# Designing a minibinder for an HNH nuclease domain-containing protein

The target is an HNH nuclease domain-containing protein from Bacillota, possibly just one domain of it.

Target sequence: MTGRYKRIVINGKSILEHRYIMQQYIGRELHSYEQVHHINGNRFDNRIENLMIVTQKEHDEIHKWKYSKTKHCVICGKEFEPYESKRKAGKVCSKECKIKLDIIHASKRKRPIVQMDMNGNTIQRWDSARDCMNNTGFFESNICKCCNGKICSYKGYVWKYA

Starting binder: SEYEALQERFREEVERDPALRRAVRGSPERYQRLYRLFVRAFYRLGGLRERLPEAMREAMPAMLREAARIAREQ

Here is the predicted structure of the unmutated complex.
């Protein structure tokens, strides 16, 4: 615990390096109610751009905000509280917005496919295996297995990437 | 780094706004007084680099009020 922050000795007195650096930067000693906060949370990163002066009240508020339950939805912008188990991963405020995000991600990775009968006749071209699933109820995973050559056919059809 | 981008965004805005520029004029301490307001907005929005423009918009009223306070201290 004694080595948690880097310390230096100035005029025979030990001082935290980040406090000393800030004092030199602003040209005065810090008051007892002033603290120096590491913005990125790395206590050894004493570059001046990573340091800021805060009061104890502000320090407590920043800690609360840094670990706040509230986020902004990347789809609609609405402020929301993600579930505790998804605090770091949750990007959307609702199931509806999650569906929209998934559609956007899927559209960026579309691979067209061709549905053929067992004689090799083309039945239908689809924009993707997901597009086929949405229109037919066939499972996307099995369509993809067929396209990748892992199975010969699915639901009586041959499936290939276009 | 991510925190260099935070500083760069703040510096750009201070250079653009005459009231902010006057407030920080040659004073690292006044710079810190405004900078902490922007960083607080950044944390409140979840600390997301892609939201730096939004953090600036949210912090700007408080930064301008602080700049006015600094002007009165002259």
């Amino acid at each position: 615990m004694t080595g948690r922050y880097k310390r230096i000795v100035i005029n025979g007195k030990s001082i935290l390096e980040h406090r000393y650096i800030m004092q030199q930067y602003i040209g005065r000693e810090l008051h007892s109610y002033e603290q120096v906060h590491h913005i990125n949370g790395n206590r050894f990163d004493n570059r001046i751009e990573n340091l800021m002066i805060v009061t104890q009240k502000e320090h407590d508020e920043i800690h609360k905000w840094k670990y706040s339950k509230t986020k902004h939805c990347v789809i609609c912008g609405k402020e929301f509280e993600p579930y505790e188990s998804k605090r770091k991963a949750g990007k959307v405020c609702s199931k509806e917005c999650k569906i929209k995000l998934d559609i956007i991600h899927a559209s960026k990775r579309k691979r067209p496919i061709v549905q053929m009968d067992m004689n090799g006749n083309t039945i239908q071209r689809w924009d993707s295996a997901r597009d086929c699933m949405n229109n037919t109820g066939f499972f996307e995973s099995n369509i993809c297995k067929c396209c990748n050559g892992k199975i010969c056919s699915y639901k009586g059809y041959v499936w290939k990437y276009a | 780094s991510e925190y260099e981008a935070l500083q760069e965004r703040f510096r750009e805005e201070v250079e653009r706004d005459p009231a902010l520029r006057r407030a920080v004029r040659g004073s690292p301490e006044r710079y810190q007084r405004l900078y902490r307001l922007f960083v607080r907005a950044f944390y409140r929005l979840g600390g997301l680099r892609e939201r730096l423009p939004e953090a600036m918009r949210e912090a700007m009223p408080a930064m301008l009020r602080e700049a006015a306070r600094i002007a009165r201290e002259q």

All structures and binding outcomes here are computed predictions, not measurements.

## Helix 1, helix 3 and the following loop

Round 1. The starting binder is the first parent, meaning the best design so far. Its Leu6, in helix 1, grazes target Ile39, and its loop residue Arg51 rests against target His72. What follows from mutating Leu6 to Val and Arg51 to Glu?

Prediction: The variant scores below the parent and cannot be placed reliably on the target. Shortening either side chain may remove a useful contact.

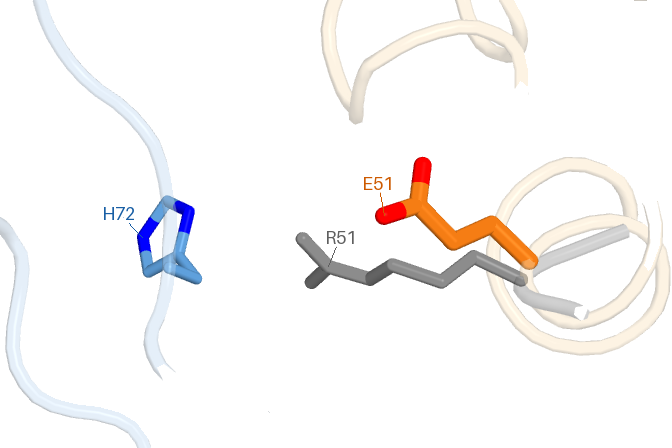
Arg51 to Glu near target His72, with the old side chain gray, the new one orange and target residues blue. In every panel, a dashed line is a polar contact in that particular model; the text counts only contacts that most of the models share.

Round 2. How does the binder fare with Gln7 to Phe, Arg40 to Ile and Leu48 to Ser? Gln7 lies against target Glu49. Arg40, in helix 3, forms salt bridges with target Glu58 and Glu61 and touches Trp65. Leu48, in the loop, has no lasting contact.

Prediction: This variant is predicted to bind more tightly and becomes the parent. Phe7 still meets target Glu49, Ile40 lies against target Glu58 and Trp65, and Ser48 stays free. Nonpolar packing may outweigh the salt bridges, which are often worth little when exposed to water, but no mutation can be credited alone.

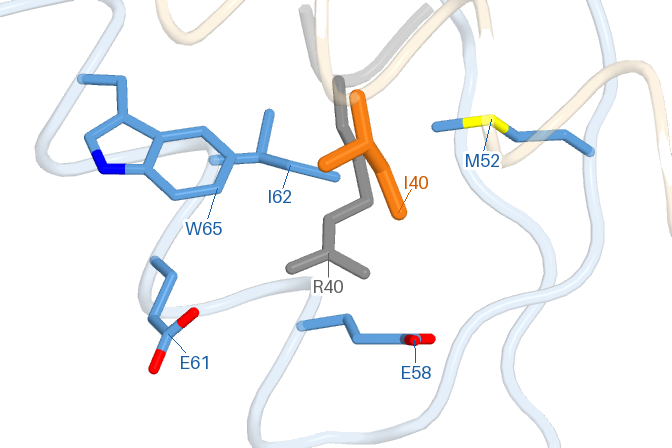
Arg40 to Ile, with target Glu58, Glu61, Ile62 and Trp65.

## Along the face of helix 3

Round 3. Early in helix 3, the binder's Pro28 touches target Tyr25, while Gln32 touches target Met22 and Tyr25 and hydrogen-bonds to the backbone of target Leu51 and Ile53. What do Pro28 to Leu and Gln32 to Met do?

Prediction: They are predicted to destabilize the complex greatly, leaving no dependable pose. Methionine lacks glutamine's polar amide, and leucine lacks proline's rigidity; either could matter.

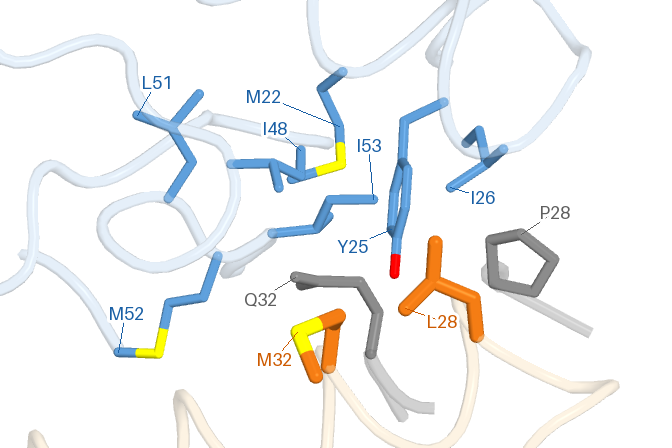
Gln32 to Met and Pro28 to Leu, overlaid on the parent's pose, with target Met22, Tyr25, Leu51 and Ile53.

Round 4. The binder's Phe7 contacts target Glu49, and Arg44, late in helix 3, contacts target Trp65. What is the effect of Phe7 to Tyr with Arg44 to Tyr?

Prediction: The result is a large predicted loss. Both tyrosines keep those partners, but the pose shifts and the binder's Tyr43 stops packing against target His37. The damage may therefore lie with a displaced neighbor.

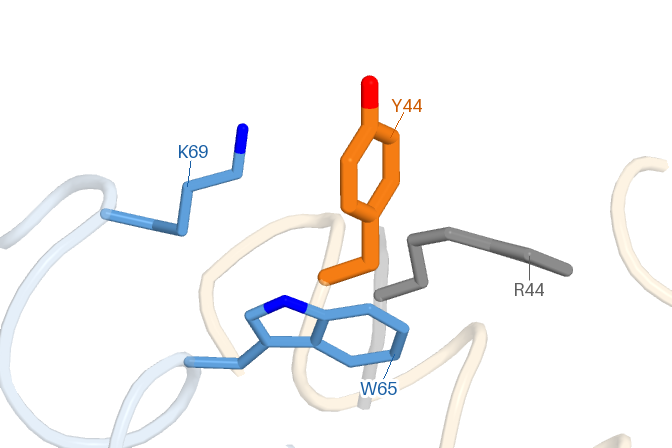
Arg44 to Tyr, with target Trp65 and Lys69.

Round 5. What happens with Tyr3 to Ala, Leu6 to Ile and Arg36 to Pro? In helix 1, Tyr3 covers target Ile39 and Asn40, and Leu6 brushes Ile39. In mid-helix 3, Arg36 pairs with target Glu58 and hydrogen-bonds to the Ile53 backbone.

Prediction: The design scores far below the parent. In a shifted pose, Ala3 meets target Ile39 and Asn50, Ile6 has no steady partner, and Pro36 touches target Val54. Ile40 reaches target Ile62, but Val39 leaves target Ile39 and Tyr43 leaves target His37. Proline cannot replace arginine's polar bonds and may also distort the helix.

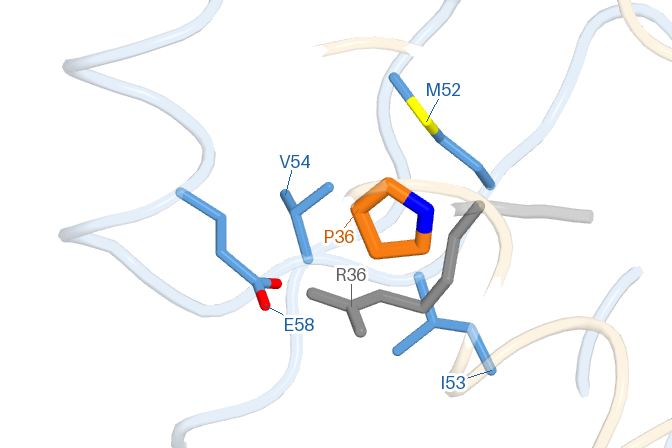
Arg36 to Pro, with target Met52, Ile53, Val54 and Glu58.

## The surfaces around target Ile39 and Arg28

Round 6. The binder's Tyr3 lies on target Ile39 and Asn40. Glu29, in helix 3, touches target Ile26 and forms a salt bridge with Arg28. Tyr35 contacts target Ile39 and hydrogen-bonds to the target's Glu49 backbone. How do Tyr3 to Arg, Glu29 to Asp and Tyr35 to Lys compare?

Prediction: Binding is predicted to be much weaker. Arg3 retains only target Asn40, Asp29 keeps the salt bridge and Ile26 contact, and Lys35 bonds to the backbone of target Glu49 and Leu51. Phe7 gains target Ile39 and Ile40 gains Ile62, but Gln32, Arg36 and Tyr43 lose hydrogen bonds to target Leu51, Ile53 and His37, respectively. These scattered changes suggest a poorer overall fit.

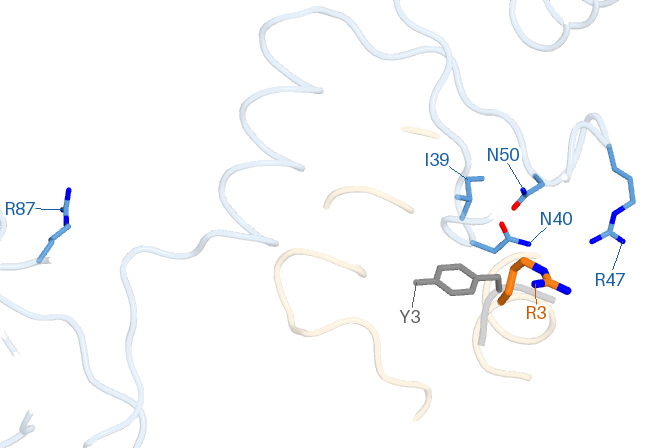
Tyr3 to Arg, with target Ile39, Asn40, Arg47 and Asn50.

Round 7. What about Tyr3 to Leu, Glu29 to Asp and Gln32 to Val? The old residues meet the target at Ile39 and Asn40, at Ile26 and Arg28, and at Met22, Tyr25 and the nearby backbone, respectively.

Prediction: A large predicted loss follows, with the binder's placement uncertain. Each replacement is smaller, so together they may leave the interface underfilled.

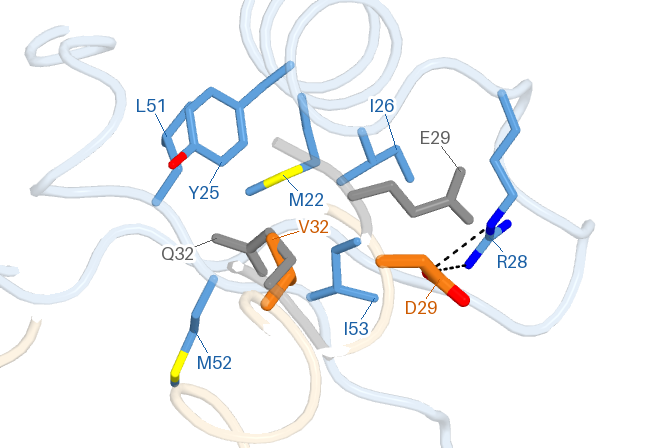
Gln32 to Val and Glu29 to Asp, with target Met22, Tyr25, Ile26 and Arg28.

Round 8. The binder's Glu4, in helix 1, skims target Arg47, and Tyr31, in helix 3, skims target Tyr25. Arg44 rests on target Trp65. What comes of Glu4 to Met, Tyr31 to His and Arg44 to Val?

Prediction: The trio is predicted to destabilize the complex severely. Met4 and His31 make no stable contacts, while Val44 keeps target Trp65. The pose moves, Arg36 loses its bond to the target's Ile53 backbone, and Tyr43 stops packing against target Ile39 and Trp65. Peripheral residues may help position the central ones.

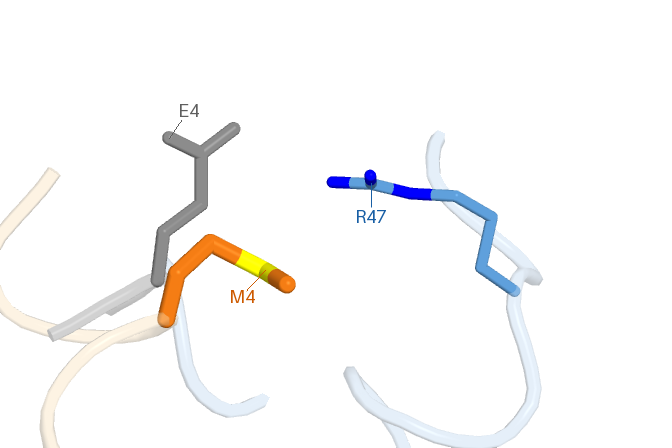
Glu4 to Met, with target Arg47.

Round 9. How do Glu29 to Asp, Gln32 to His and Tyr43 to Glu fare? Glu29 pairs with target Arg28, and Gln32 bonds to the target's Leu51 and Ile53 backbone. Tyr43, late in helix 3, nestles among target His37, Ile39, Ile62 and Trp65, hydrogen-bonding to His37 and the Ile39 backbone.

Prediction: The variant scores far below the parent and has no trustworthy pose. A charged glutamate probably suits Tyr43's largely nonpolar surroundings poorly, though the other mutations may contribute.

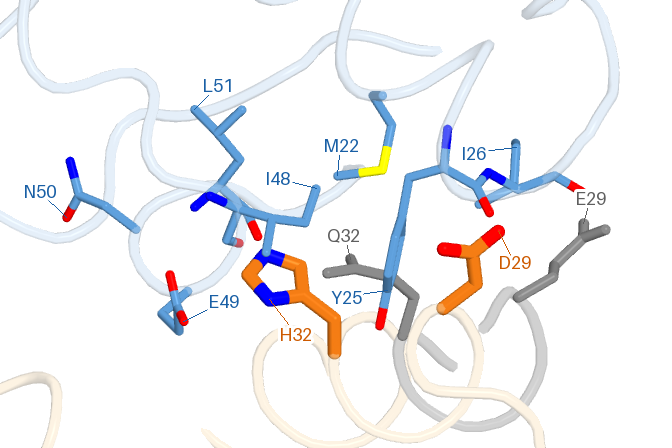
Gln32 to His and Glu29 to Asp, overlaid on the parent's pose, with target Met22, Tyr25, Ile26 and Leu51.

Round 10. The binder's Tyr3 contacts target Ile39 and Asn40, Phe7 contacts Glu49, and Glu29 contacts Ile26 and Arg28. What do Tyr3 to Arg, Phe7 to Leu and Glu29 to Asp bring?

Prediction: This design is predicted to bind far more weakly, and its position is unresolved. Helix 1 may miss its aromatic packing, although Asp29 has also accompanied other losses.

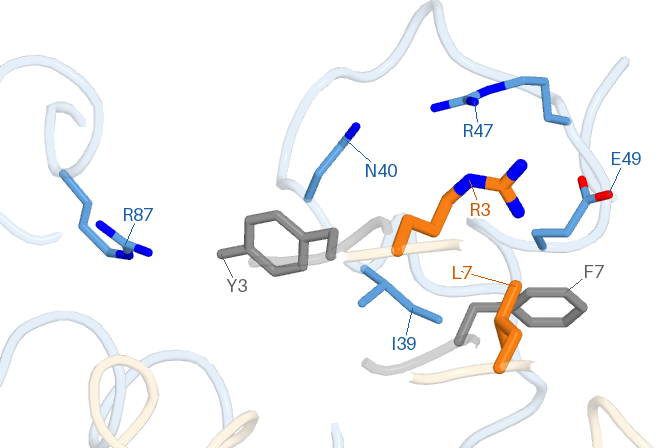
Tyr3 to Arg and Phe7 to Leu, overlaid on the parent's pose, with target Ile39, Asn40, Arg47 and Glu49.

## Charged and aromatic contacts

Round 11. The binder's Glu29 and Arg36 form salt bridges with target Arg28 and Glu58, respectively. What results from Glu29 to Lys with Arg36 to Tyr?

Prediction: The predicted loss is large, and no reliable pose emerges. Neither replacement can keep its salt bridge, and lysine would bring a positive charge toward target Arg28.

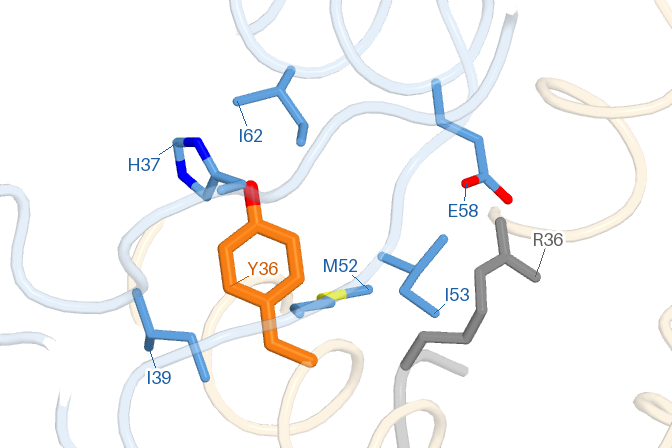
Arg36 to Tyr, with target Met52, Ile53, Glu58 and Ile62.

Round 12. How does helix 3 respond to Glu29 to Arg, Tyr31 to Asp and Leu45 to Phe? Glu29 pairs with target Arg28, Tyr31 lightly touches target Tyr25, and Leu45 has no regular target partner.

Prediction: The variant falls far below the parent's score, with its docking in doubt. Repulsion from target Arg28 is again plausible, as is disturbance of the binder's own fold.

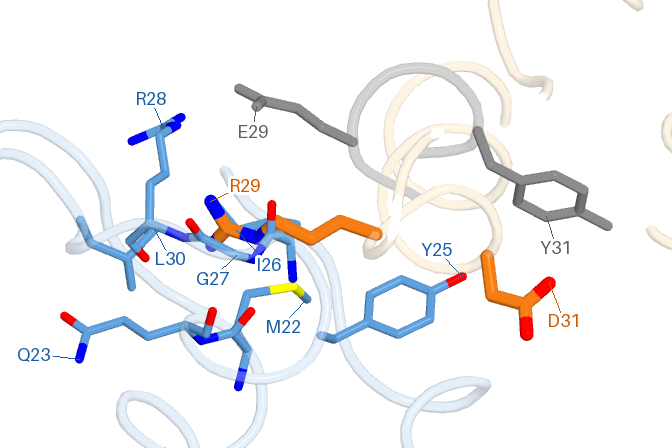
Glu29 to Arg and Tyr31 to Asp, overlaid on the parent's pose, with target Tyr25, Ile26 and Arg28.

Round 13. The binder's Tyr3 and Tyr35 both touch target Ile39, Tyr35 also bonds to the target's Glu49 backbone, and Arg44 meets target Trp65. What follows from Tyr3 to Trp, Tyr35 to His and Arg44 to Val?

Prediction: The mutations are predicted to destabilize the complex substantially. Trp3 spreads over target Asn40, Arg47, Glu49 and Asn50 but leaves Ile39. His35 only brushes target Ile39, Glu49 and Leu51, Val44 only brushes Trp65, and Arg36 loses its backbone bond to target Ile53. Wider contact with polar residues apparently fails to compensate.

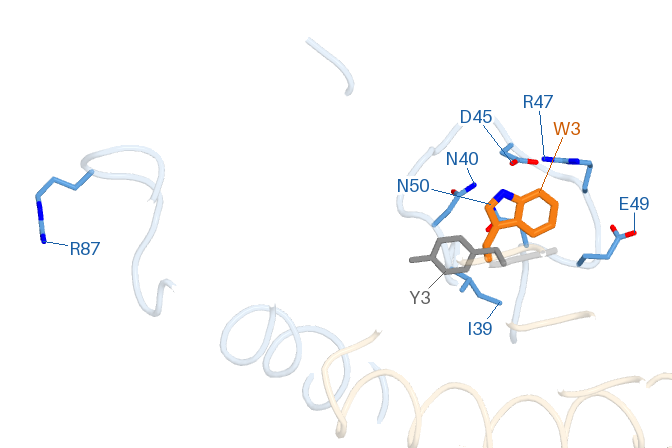
Tyr3 to Trp, with target Ile39, Asn40, Arg47, Glu49 and Asn50.

## Position 35 and its neighbors

Round 14. What is the effect of Tyr35 to Lys with Arg49 to Glu? Tyr35 rests on target Ile39 and bonds to the backbone of target Glu49. The binder's Arg49, in the loop, has no steady target contact.

Prediction: The pair brings a predicted gain, and this variant becomes the parent. Lys35 hydrogen-bonds to the backbone of target Ile48, Glu49 and Leu51, while the binder's new Glu49 remains free. Phe7 gains target Ile39 and Asn50. However, Gln32 and Arg36 lose their bonds to the target backbone, and Glu4 sits near the like-charged target Glu49.

Lysine's ammonium group suits backbone carbonyl oxygens, which may explain the gain. Yet Lys35 also appears in the predicted loss of round 6, so its companions matter, and it is never tested alone.

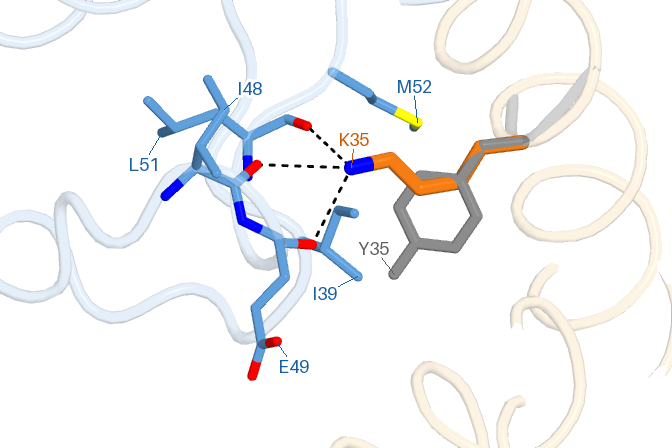
Tyr35 to Lys, with the earlier binder overlaid on the variant's pose, beside target Ile39, Ile48, Glu49 and Leu51.

Round 15. The binder's Glu29 pairs with target Arg28 while lying near the like-charged Glu34. Lys35 bonds to the target backbone, and Arg44 now grazes target His72. How do Glu29 to Pro, Lys35 to Met and Arg44 to Gln fare?

Prediction: Much weaker binding is predicted, with no settled pose. Methionine resembles lysine in shape but cannot donate its hydrogen bonds, and proline cannot form a salt bridge; both could contribute.

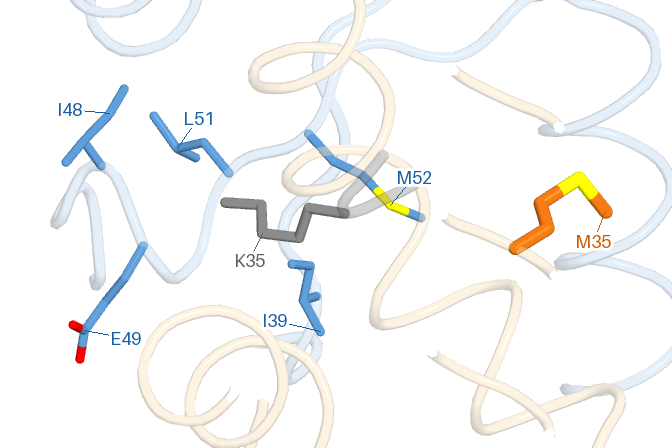
Lys35 to Met, overlaid on the parent's pose, with target Ile48, Glu49 and Leu51.

Round 16. What happens with Tyr31 to Trp, Arg36 to Glu and Arg44 to Leu? Tyr31 and Arg44 make glancing contact with target Tyr25 and His72, respectively, and Arg36 pairs with target Glu58.

Prediction: The design scores far below the parent and cannot be positioned with confidence. Turning attraction to target Glu58 into repulsion is a likely cause.

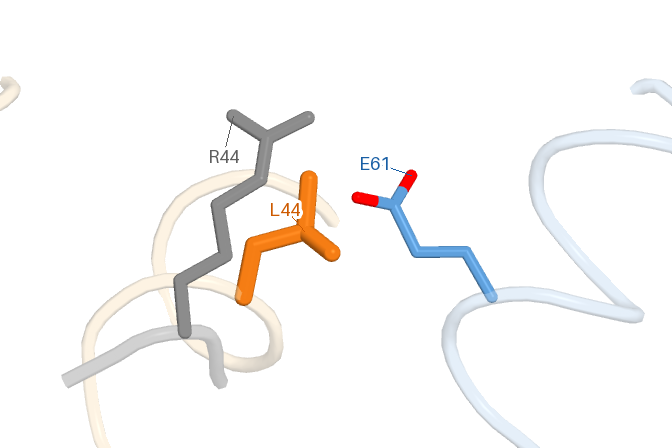
Arg44 to Leu, overlaid on the parent's pose, with target Glu61.

Round 17. The binder's Glu29 meets target Ile26 and Arg28, Gln32 lies against target Met22 and Tyr25, and Lys35 bonds to the target backbone. What do Glu29 to Trp, Gln32 to Leu and Lys35 to Tyr produce?

Prediction: They give a large predicted loss and a different pose. Trp29 hydrogen-bonds to target His37 and lies among Val54, His59 and Ile62. Leu32 touches target Met52, and Tyr35 has no lasting partner. The original polar residues may have helped set the binder's orientation.

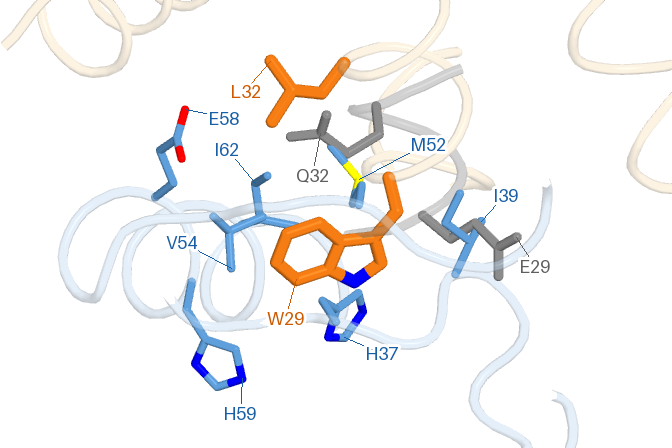
Glu29 to Trp and Gln32 to Leu, with the parent overlaid on the variant's pose, beside target His37, Met52, Val54 and Ile62.

## What this target wants from a binder

The best design comes from round 14 and carries Gln7 to Phe, Tyr35 to Lys, Arg40 to Ile, Leu48 to Ser and Arg49 to Glu. It scores far above the start, with a confidently predicted interface.

Final binder: SEYEALFERFREEVERDPALRRAVRGSPERYQRLKRLFVIAFYRLGGSEERLPEAMREAMPAMLREAARIAREQ

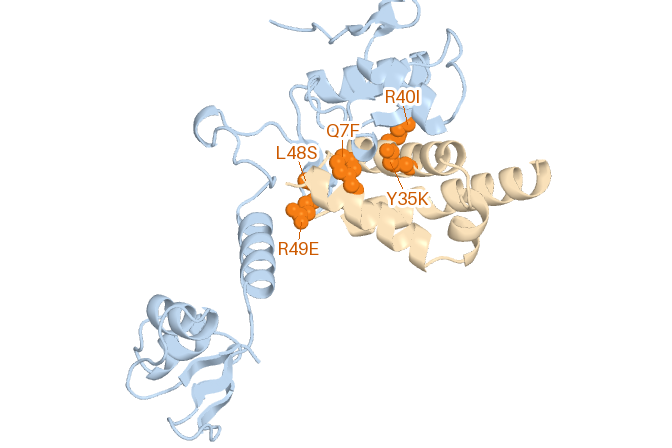
The final complex, with the target pale blue, the binder pale orange and side chains that differ from the start as orange spheres.

The predictions favor aromatic and nonpolar side chains around target Ile39, supplied by the binder's Tyr3, Phe7, Val39 and Tyr43. Tyr43 appears central, also hydrogen-bonding to target His37 and lying against Ile62 and Trp65. Nonpolar Ile40 is accepted beside target Glu58.

Around this core, they favor matched polar groups on the binder: Glu29 for target Arg28, Arg36 for target Glu58, and Lys35 for the backbone of target Ile48, Glu49 and Leu51. Pro28 and Gln32 cover target Tyr25. At the edges, Glu4 and Arg11 pair with target Arg47 and Glu49, and the binder's loop rests on target Val74, with Glu50 reaching target Lys91 and His105.

The predictions disfavor reversing the charge at binder positions 29 or 36, putting proline in mid-helix 3, and loosening Tyr43. Every variant altering Tyr3, Glu29, Gln32, Arg36 or Arg44 is a predicted loss. Because mutations always come in groups, this supports keeping those residues without showing that each is essential.